User: Which surface of the target, cysteine--tRNA ligase from Brachybacterium or perhaps one domain of it, does this nanobody cover?

Target: MDRQPFPLLIAWDYVLITEWYDGESYQEGPEPLLVIPASLAQALEQWSGEMGDAYADETGAVNPSRAEAHALDVRFDELVDDLRAEGFDVVQGDKWWRGR

Starting nanobody: QVQLQESGGGLVQAGGSLRLSCAASGRTSGIDNMGWFRQAPGKEREFVAAVNPSDGVTYNADSVKGRFTISRDNAKNTVSLQMNSLKPEDTAVYYCAAMKKLGIYVVTPVYWGQGTQVTVSS

Folding the sequences together gives this model.
Amino acid sequence: MDRQPFPLLIAWDYVLITEWYDGESYQEGPEPLLVIPASLAQALEQWSGEMGDAYADETGAVNPSRAEAHALDVRFDELVDDLRAEGFDVVQGDKWWRGR
Amino acid sequence: QVQLQESGGGLVQAGGSLRLSCAASGRTSGIDNMGWFRQAPGKEREFVAAVNPSDGVTYNADSVKGRFTISRDNAKNTVSLQMNSLKPEDTAVYYCAAMKKLGIYVVTPVYWGQGTQVTVSS
């Protein structure tokens, strides 16, 4: 079983973010490589792309519908749960886009 | 669109050494790491080692750290796994894999070789 030195942060800021996170700062260096299933990786990338499409107007003047935004937030929660079901220790990133 | 061909497997006595090679051909854009997995009978395929061809940074599973060394030859588009101090527990089919990166430390295998058998006898 691969050992995690820190929890894995899963976040989004116009790109998918996956980084080691100790609750205070990001960690760098030759840390272990975390291997995830291809289907889950594809789902994460697909969600990230859909987020980019929905929030393409970075000024916030044009936003996704309330239903679309909700569905994307639910999907983010589900992807984090799927990672945890695979046994990964995951920190879910802030949904900063909800304040737009 | 990436083909991977392993070589170098075989039968070896415990304490011995083997060197595996993996040649990659085809379009490698979007591939961030190449490496090795292994699967023993009745077990799940497990990560062994990887190298990032761009910066040469290597990663090893704890079970092989200090015994196995992954290296790359970018001119030949190959990666190699030097396996020293082999134990019967290292007996497995070894698969070369090409992996996409999702951020700095997370990867997923997207292309696999056909596998090469390594058998370590006591």

Expert: It covers the target's strands around T18 and L34, the loop between them, and the helix bearing A41 and E45, mostly with CDR3. Numbering is sequential along each chain, not by an antibody scheme. All structures and binding changes here are computed, not measured.

User: Is the CDR3 swap Y105→R deleterious to binding?

Expert: No, it is predicted to be advantageous, and becomes the current lead. Tyrosine lies against target W20 and E31, hydrogen-bonding to the G29 and L34 backbones. Arginine keeps all but E31, adds packing on L8, T18, E19 and P30, and bonds to the backbones of T18, Q27 and P30. Its long reach and multiple hydrogen-bond donors probably suit the loop's carbonyls.

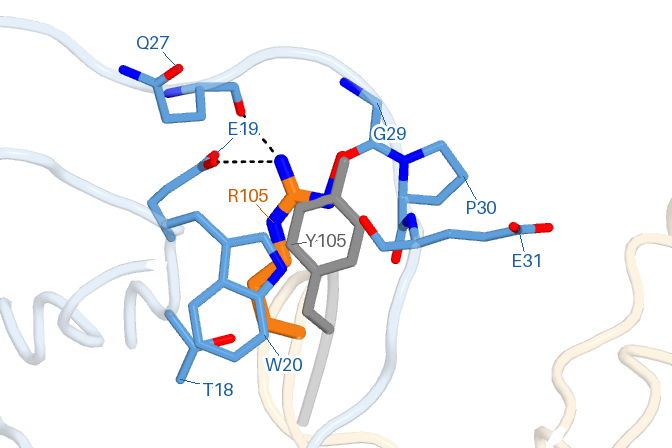
Y105→R near target T18, W20, Q27 and G29, with the old side chain gray, the new one orange and target residues blue. Here and below, any dashes link polar atoms that lie close in one sampled model; the text counts only contacts that most of the models share.

User: My colleague thinks G103→N/V106→P binds more poorly than the current lead. Is that true?

Expert: Yes, far more poorly in the prediction, with no reliable placement on the target. In CDR3, G103 only grazes target L16 and T18, while V106 nestles against L8, T18 and I36. Proline may distort the neighboring backbone pairing, or asparagine may crowd the loop.

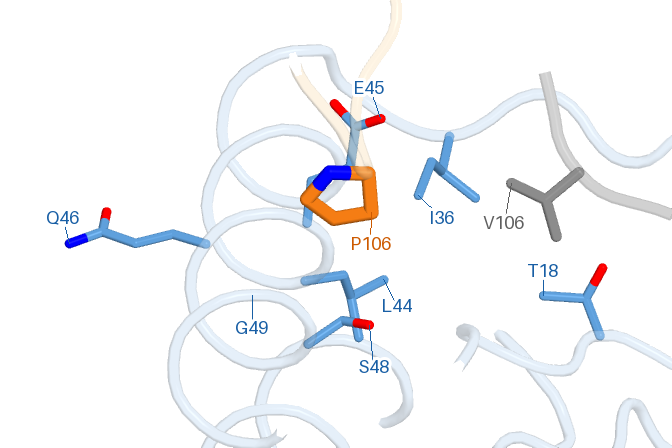
V106→P overlaid on the earlier pose, near target T18 and I36.

User: Is L102→H/V106→Y harmful or helpful?

Expert: Very harmful, by prediction, and no dependable binding mode emerges. Binder L102 normally rests on target L16, A41, L44 and E45. Both swaps put partly polar rings into largely hydrophobic sites, so either could be responsible.

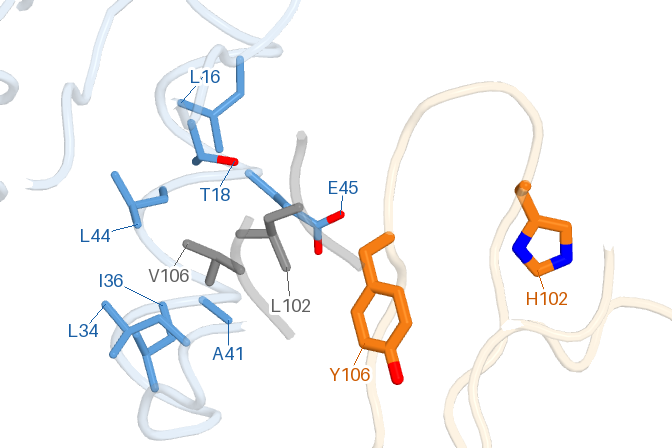
L102→H/V106→Y overlaid on the earlier pose, near target L16, T18, I36 and L44.

User: Does R105→F gain or lose affinity?

Expert: It loses predicted affinity. Of arginine's contacts, phenylalanine keeps only target W20 and the L34 backbone pairing. Its ring cannot donate hydrogen bonds to the Q27, G29 and P30 backbones, which likely explains the loss.

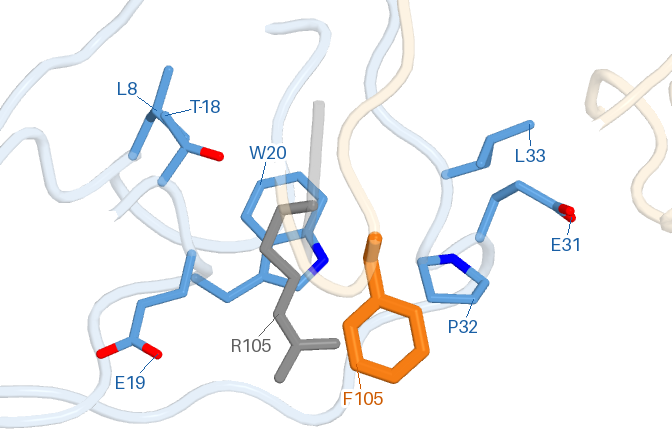
R105→F near target T18, E19 and W20.

User: Would I104→R/R105→F hurt the binder's grip?

Expert: No, modelled binding holds about steady, and the current lead stays. F105 again lacks the loop hydrogen bonds. But where binder I104 offers just a backbone bond to target T18, arginine adds salt bridges to E19 and E28. Since R105→F alone does worse, these appear to compensate.

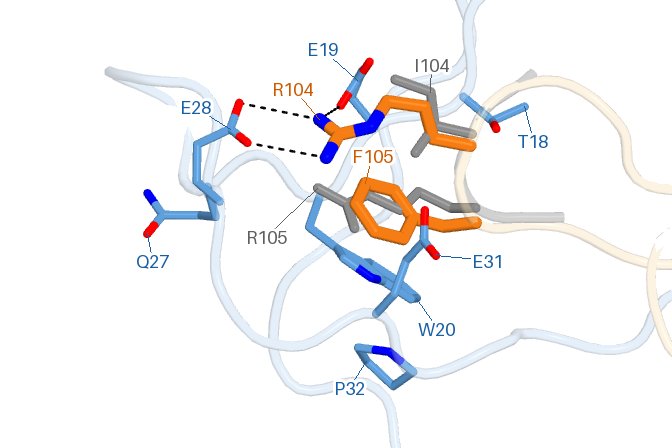
I104→R/R105→F near target E19, W20 and E28.

User: Is Y59→Q/L102→T/T108→N deleterious?

Expert: Yes, severely so in the prediction, which finds no convincing complex. In the current lead, CDR2's Y59 covers target P30 through L33, and CDR3's T108 bonds to the I36 and A38 backbones and touches A41. Changing these while shortening L102 disturbs three sites, so blame cannot be assigned.

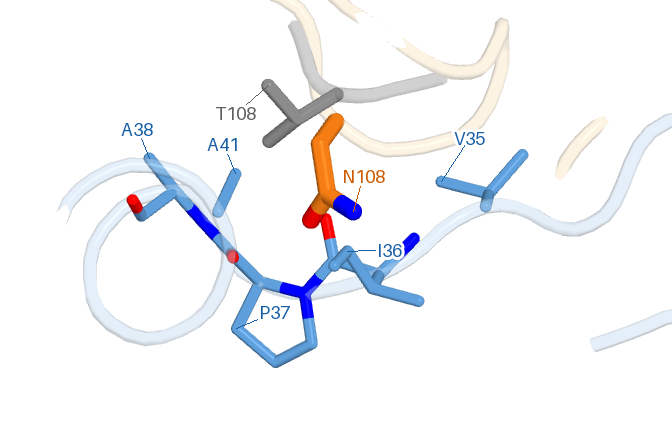
T108→N overlaid on the earlier pose, near target I36, A38 and A41.

User: Is my colleague right that R105→I/V106→H binds more poorly?

Expert: Yes, predicted binding is far poorer, with no trustworthy pose. Isoleucine cannot supply arginine's side-chain hydrogen bonds, and histidine may be too large and polar for valine's place by target L8 and I36.

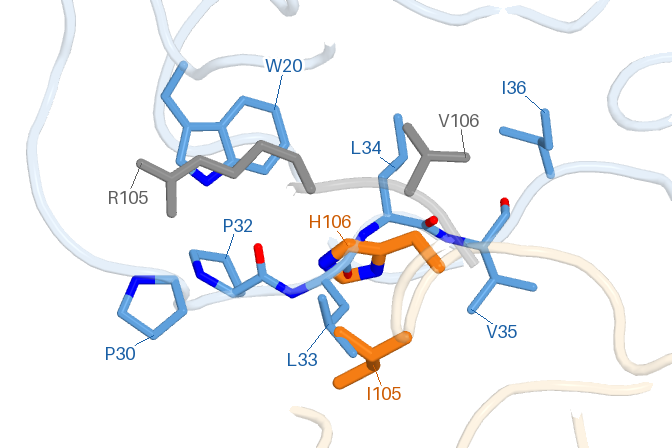
R105→I/V106→H overlaid on the earlier pose, near target W20, P30 and I36.

User: Does Y59→N/I104→L/V106→K help or harm?

Expert: It is expected to harm greatly, leaving the binder's placement uncertain. Leucine should still allow the backbone bond to target T18. A lysine charge beside target L8 and I36 is a likelier culprit, though losing Y59's loop packing could contribute.

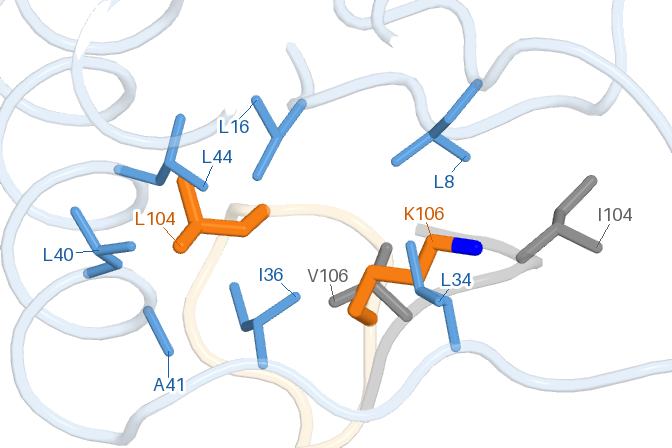
I104→L/V106→K overlaid on the earlier pose, near target L8, L16 and I36.

User: Explain whether R105→F/T108→R/P109→G gains or loses affinity.

Expert: It loses a great deal of computed affinity and has no well-defined pose. R105→F is already unfavorable alone. Arginine may also be too bulky for T108's spot by the target helix, while glycine gives up proline's rigidity and its packing on target V35.

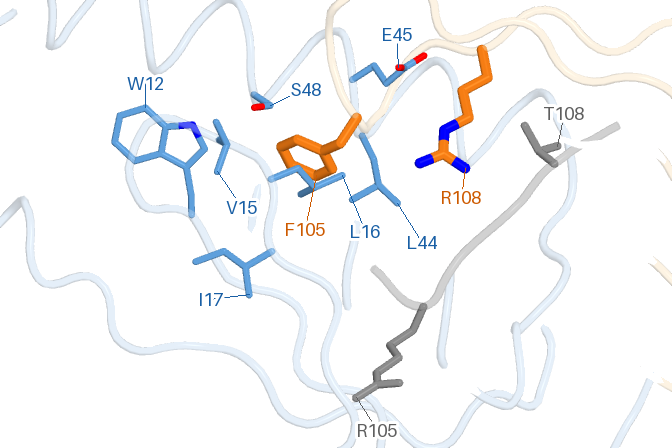
R105→F/T108→R overlaid on the earlier pose, near target L16, L44 and E45.

User: Would P53→V in CDR2 weaken the grip?

Expert: No, binding is expected to stay similar, and the current lead stands. Neither residue touches the target consistently.

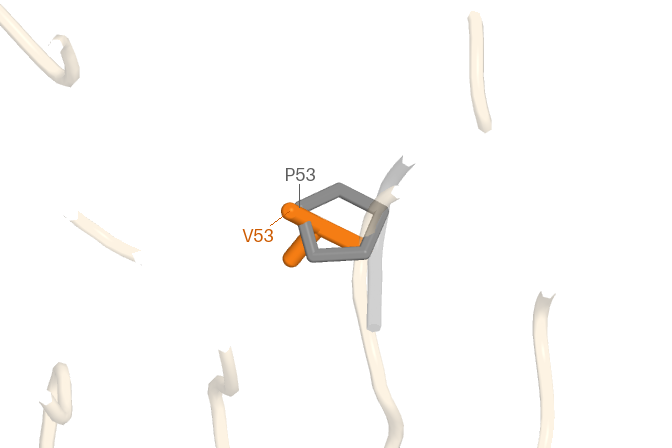
P53→V, with no target residue near enough to draw.

User: Is D55→N/I104→R deleterious?

Expert: No, the pair is predicted to be advantageous and becomes the current lead. R104 adds backbone pairing with target T18 and salt bridges to E19 and E28, although R105 loses its bond to target G29. Position 55 in CDR2 has no lasting contact either way, but removing its negative charge may also suit this acidic target.

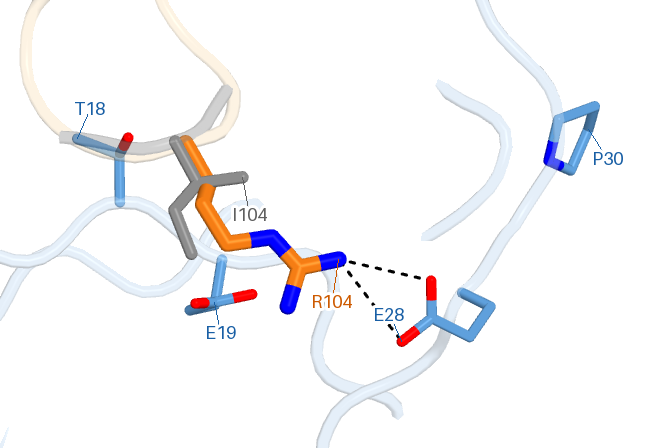
I104→R near target T18, E19 and E28.

User: My colleague expects G103→A to bind more poorly. Does it?

Expert: Yes, the prediction agrees. The added methyl presses on target T18, which glycine only brushes. Elsewhere, binder L102 loses target L44, K100 loses its packing on E45, and framework D62 nears the like-charged target D2. Despite a few new contacts, the loop seems to fit better with glycine's small size and flexibility.

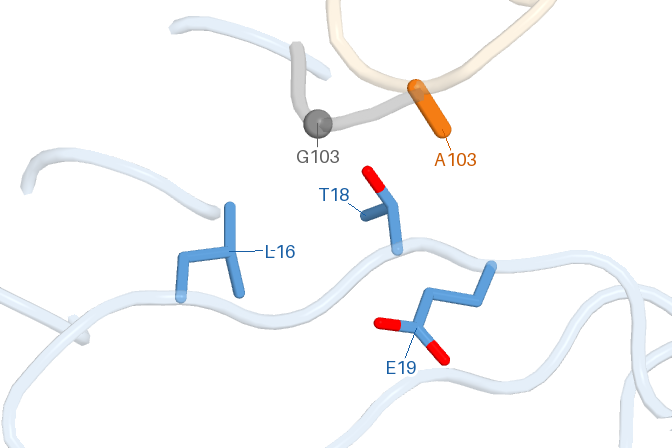
G103→A near target L16, T18 and E19.

User: Is S29→D in CDR1 harmful or helpful?

Expert: Neither, by prediction, so it is not kept. Neither serine nor aspartate makes lasting target contact, and binder Y59 slipping off target P32 seems to matter little.

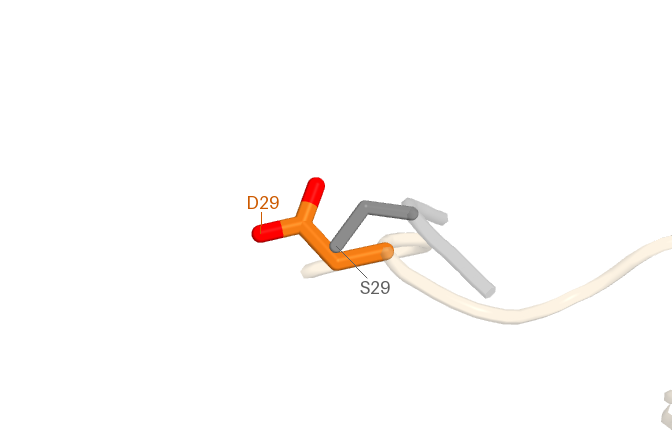
S29→D, with no target residue within drawing range.

User: Does P53→V gain or lose affinity on the current lead?

Expert: Neither; predicted affinity is again about conserved, and the swap is left out. The position still makes no consistent contact.

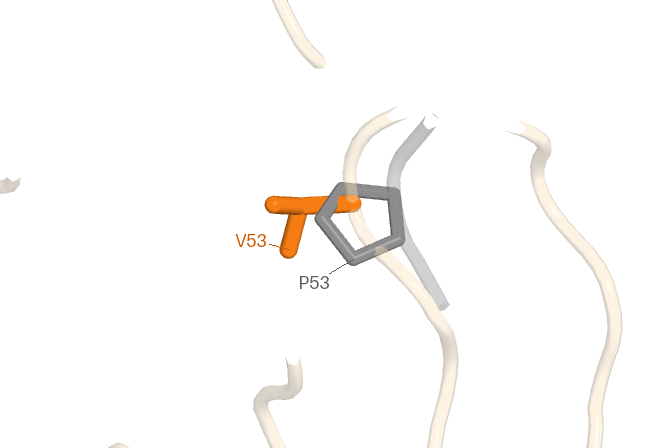
P53→V, with no target residue close by.

User: Would N33→A/P53→V/S54→E hurt the grip?

Expert: No, it improves the modelled grip and becomes the current lead. Position 33 in CDR1 skims target L33 before and after, and the two CDR2 positions have no regular contacts. Some packing even disappears, including binder R105's on target L8, so the contacts do not explain the gain.

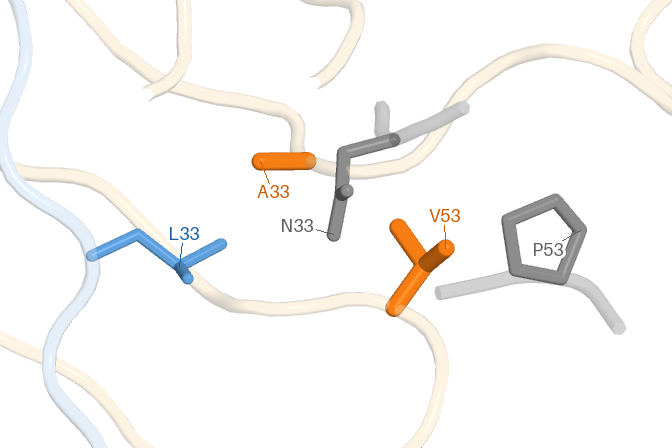
N33→A/P53→V, with target L33.

User: Is Y59→S deleterious?

Expert: No, it is computed to be advantageous and is carried forward as the current lead. Tyrosine leans on target P32 and L33, whereas serine hardly reaches them, and binder V57 now settles against P32. Removing the ring may let CDR2 sit more comfortably on the loop.

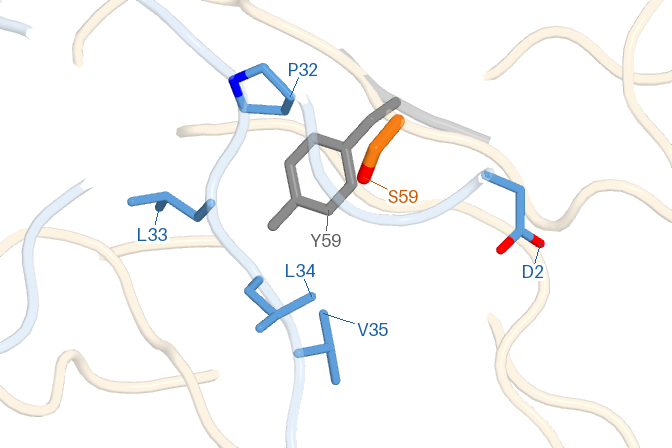
Y59→S near target P32 and L33.

User: Does R104→I/V107→F bind more poorly, as my colleague thinks?

Expert: Yes, much more poorly in the prediction. Isoleucine forfeits the salt bridge to target E19 and the backbone pairing with T18. At CDR3 position 107, phenylalanine keeps target L33 and valine's backbone bonds to L34 and I36, but loses V35. Both losses may contribute.

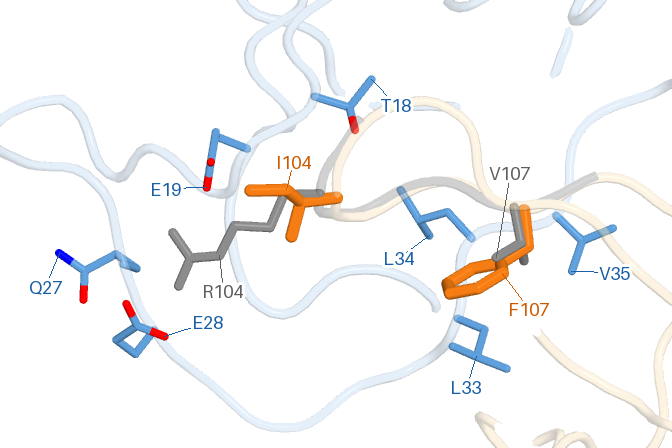
R104→I/V107→F near target E19, L33 and V35.

User: Is A50→L/N55→Q/R105→F harmful or helpful?

Expert: Very harmful, according to the prediction. The two CDR2 positions lose their faint contacts with target V35 and P30. In a changed pose, F105 trades arginine's hydrogen bonds for a hydrophobic patch including target L8, I10, L83 and F88. Binder M99 and V57 lose V35 and P32, and a new salt bridge from R104 to target E31 apparently cannot compensate.

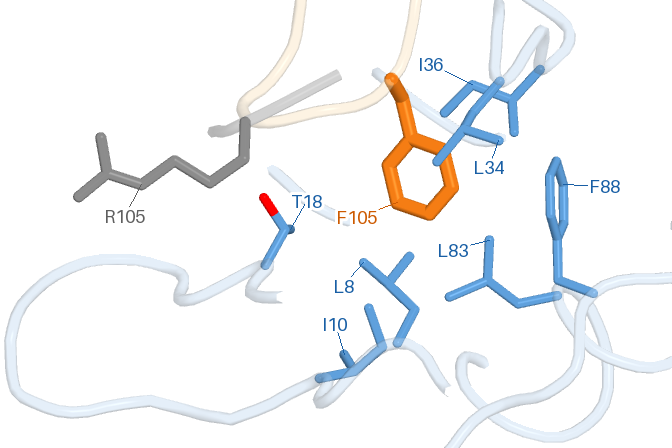
R105→F, with the old binder overlaid on the new pose, near target L8, I10, L83 and F88.

User: Which design is best overall, and what does this target want?

Expert: The best carries N33→A/P53→V/S54→E/D55→N/Y59→S/I104→R/Y105→R. It has a confidently modelled interface and is predicted to bind far better than the start.

Its sequence is: QVQLQESGGGLVQAGGSLRLSCAASGRTSGIDAMGWFRQAPGKEREFVAAVNVENGVTSNADSVKGRFTISRDNAKNTVSLQMNSLKPEDTAVYYCAAMKKLGRRVVTPVYWGQGTQVTVSS

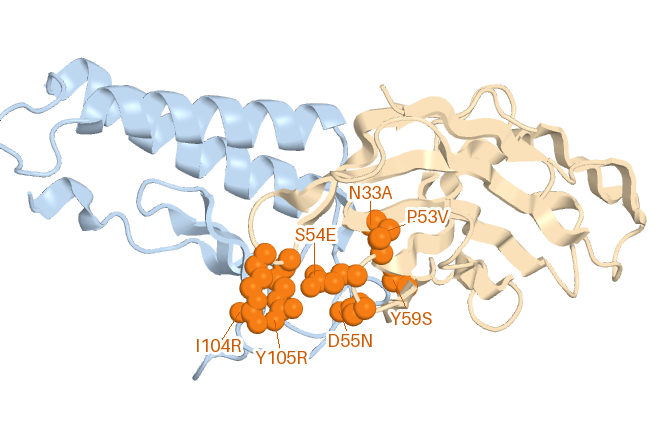
The final complex, with the target pale blue, the binder pale orange and side chains that differ from the start as orange spheres.

The predictions favor a CDR3 that pairs its backbone with target T18, L34 and I36 and carries two arginines: R104 for the acidic E19, and R105 for the loop backbone at Q27 and G29. Around them, they favor glycine at binder position 103 and serine over tyrosine at 59.

They also favor keeping binder L102 against target L16 and the helix, V106 against L8 and I36, V107 on L33 and V35, and T108 bonded to the I36 and A38 backbones. These four change only alongside other swaps, so their individual roles are inferred. Framework F37 and F47 help cover target V35.

The predictions argue against phenylalanine at 105, even a methyl at 103, and combinations that put proline, a ring or a charge at 106.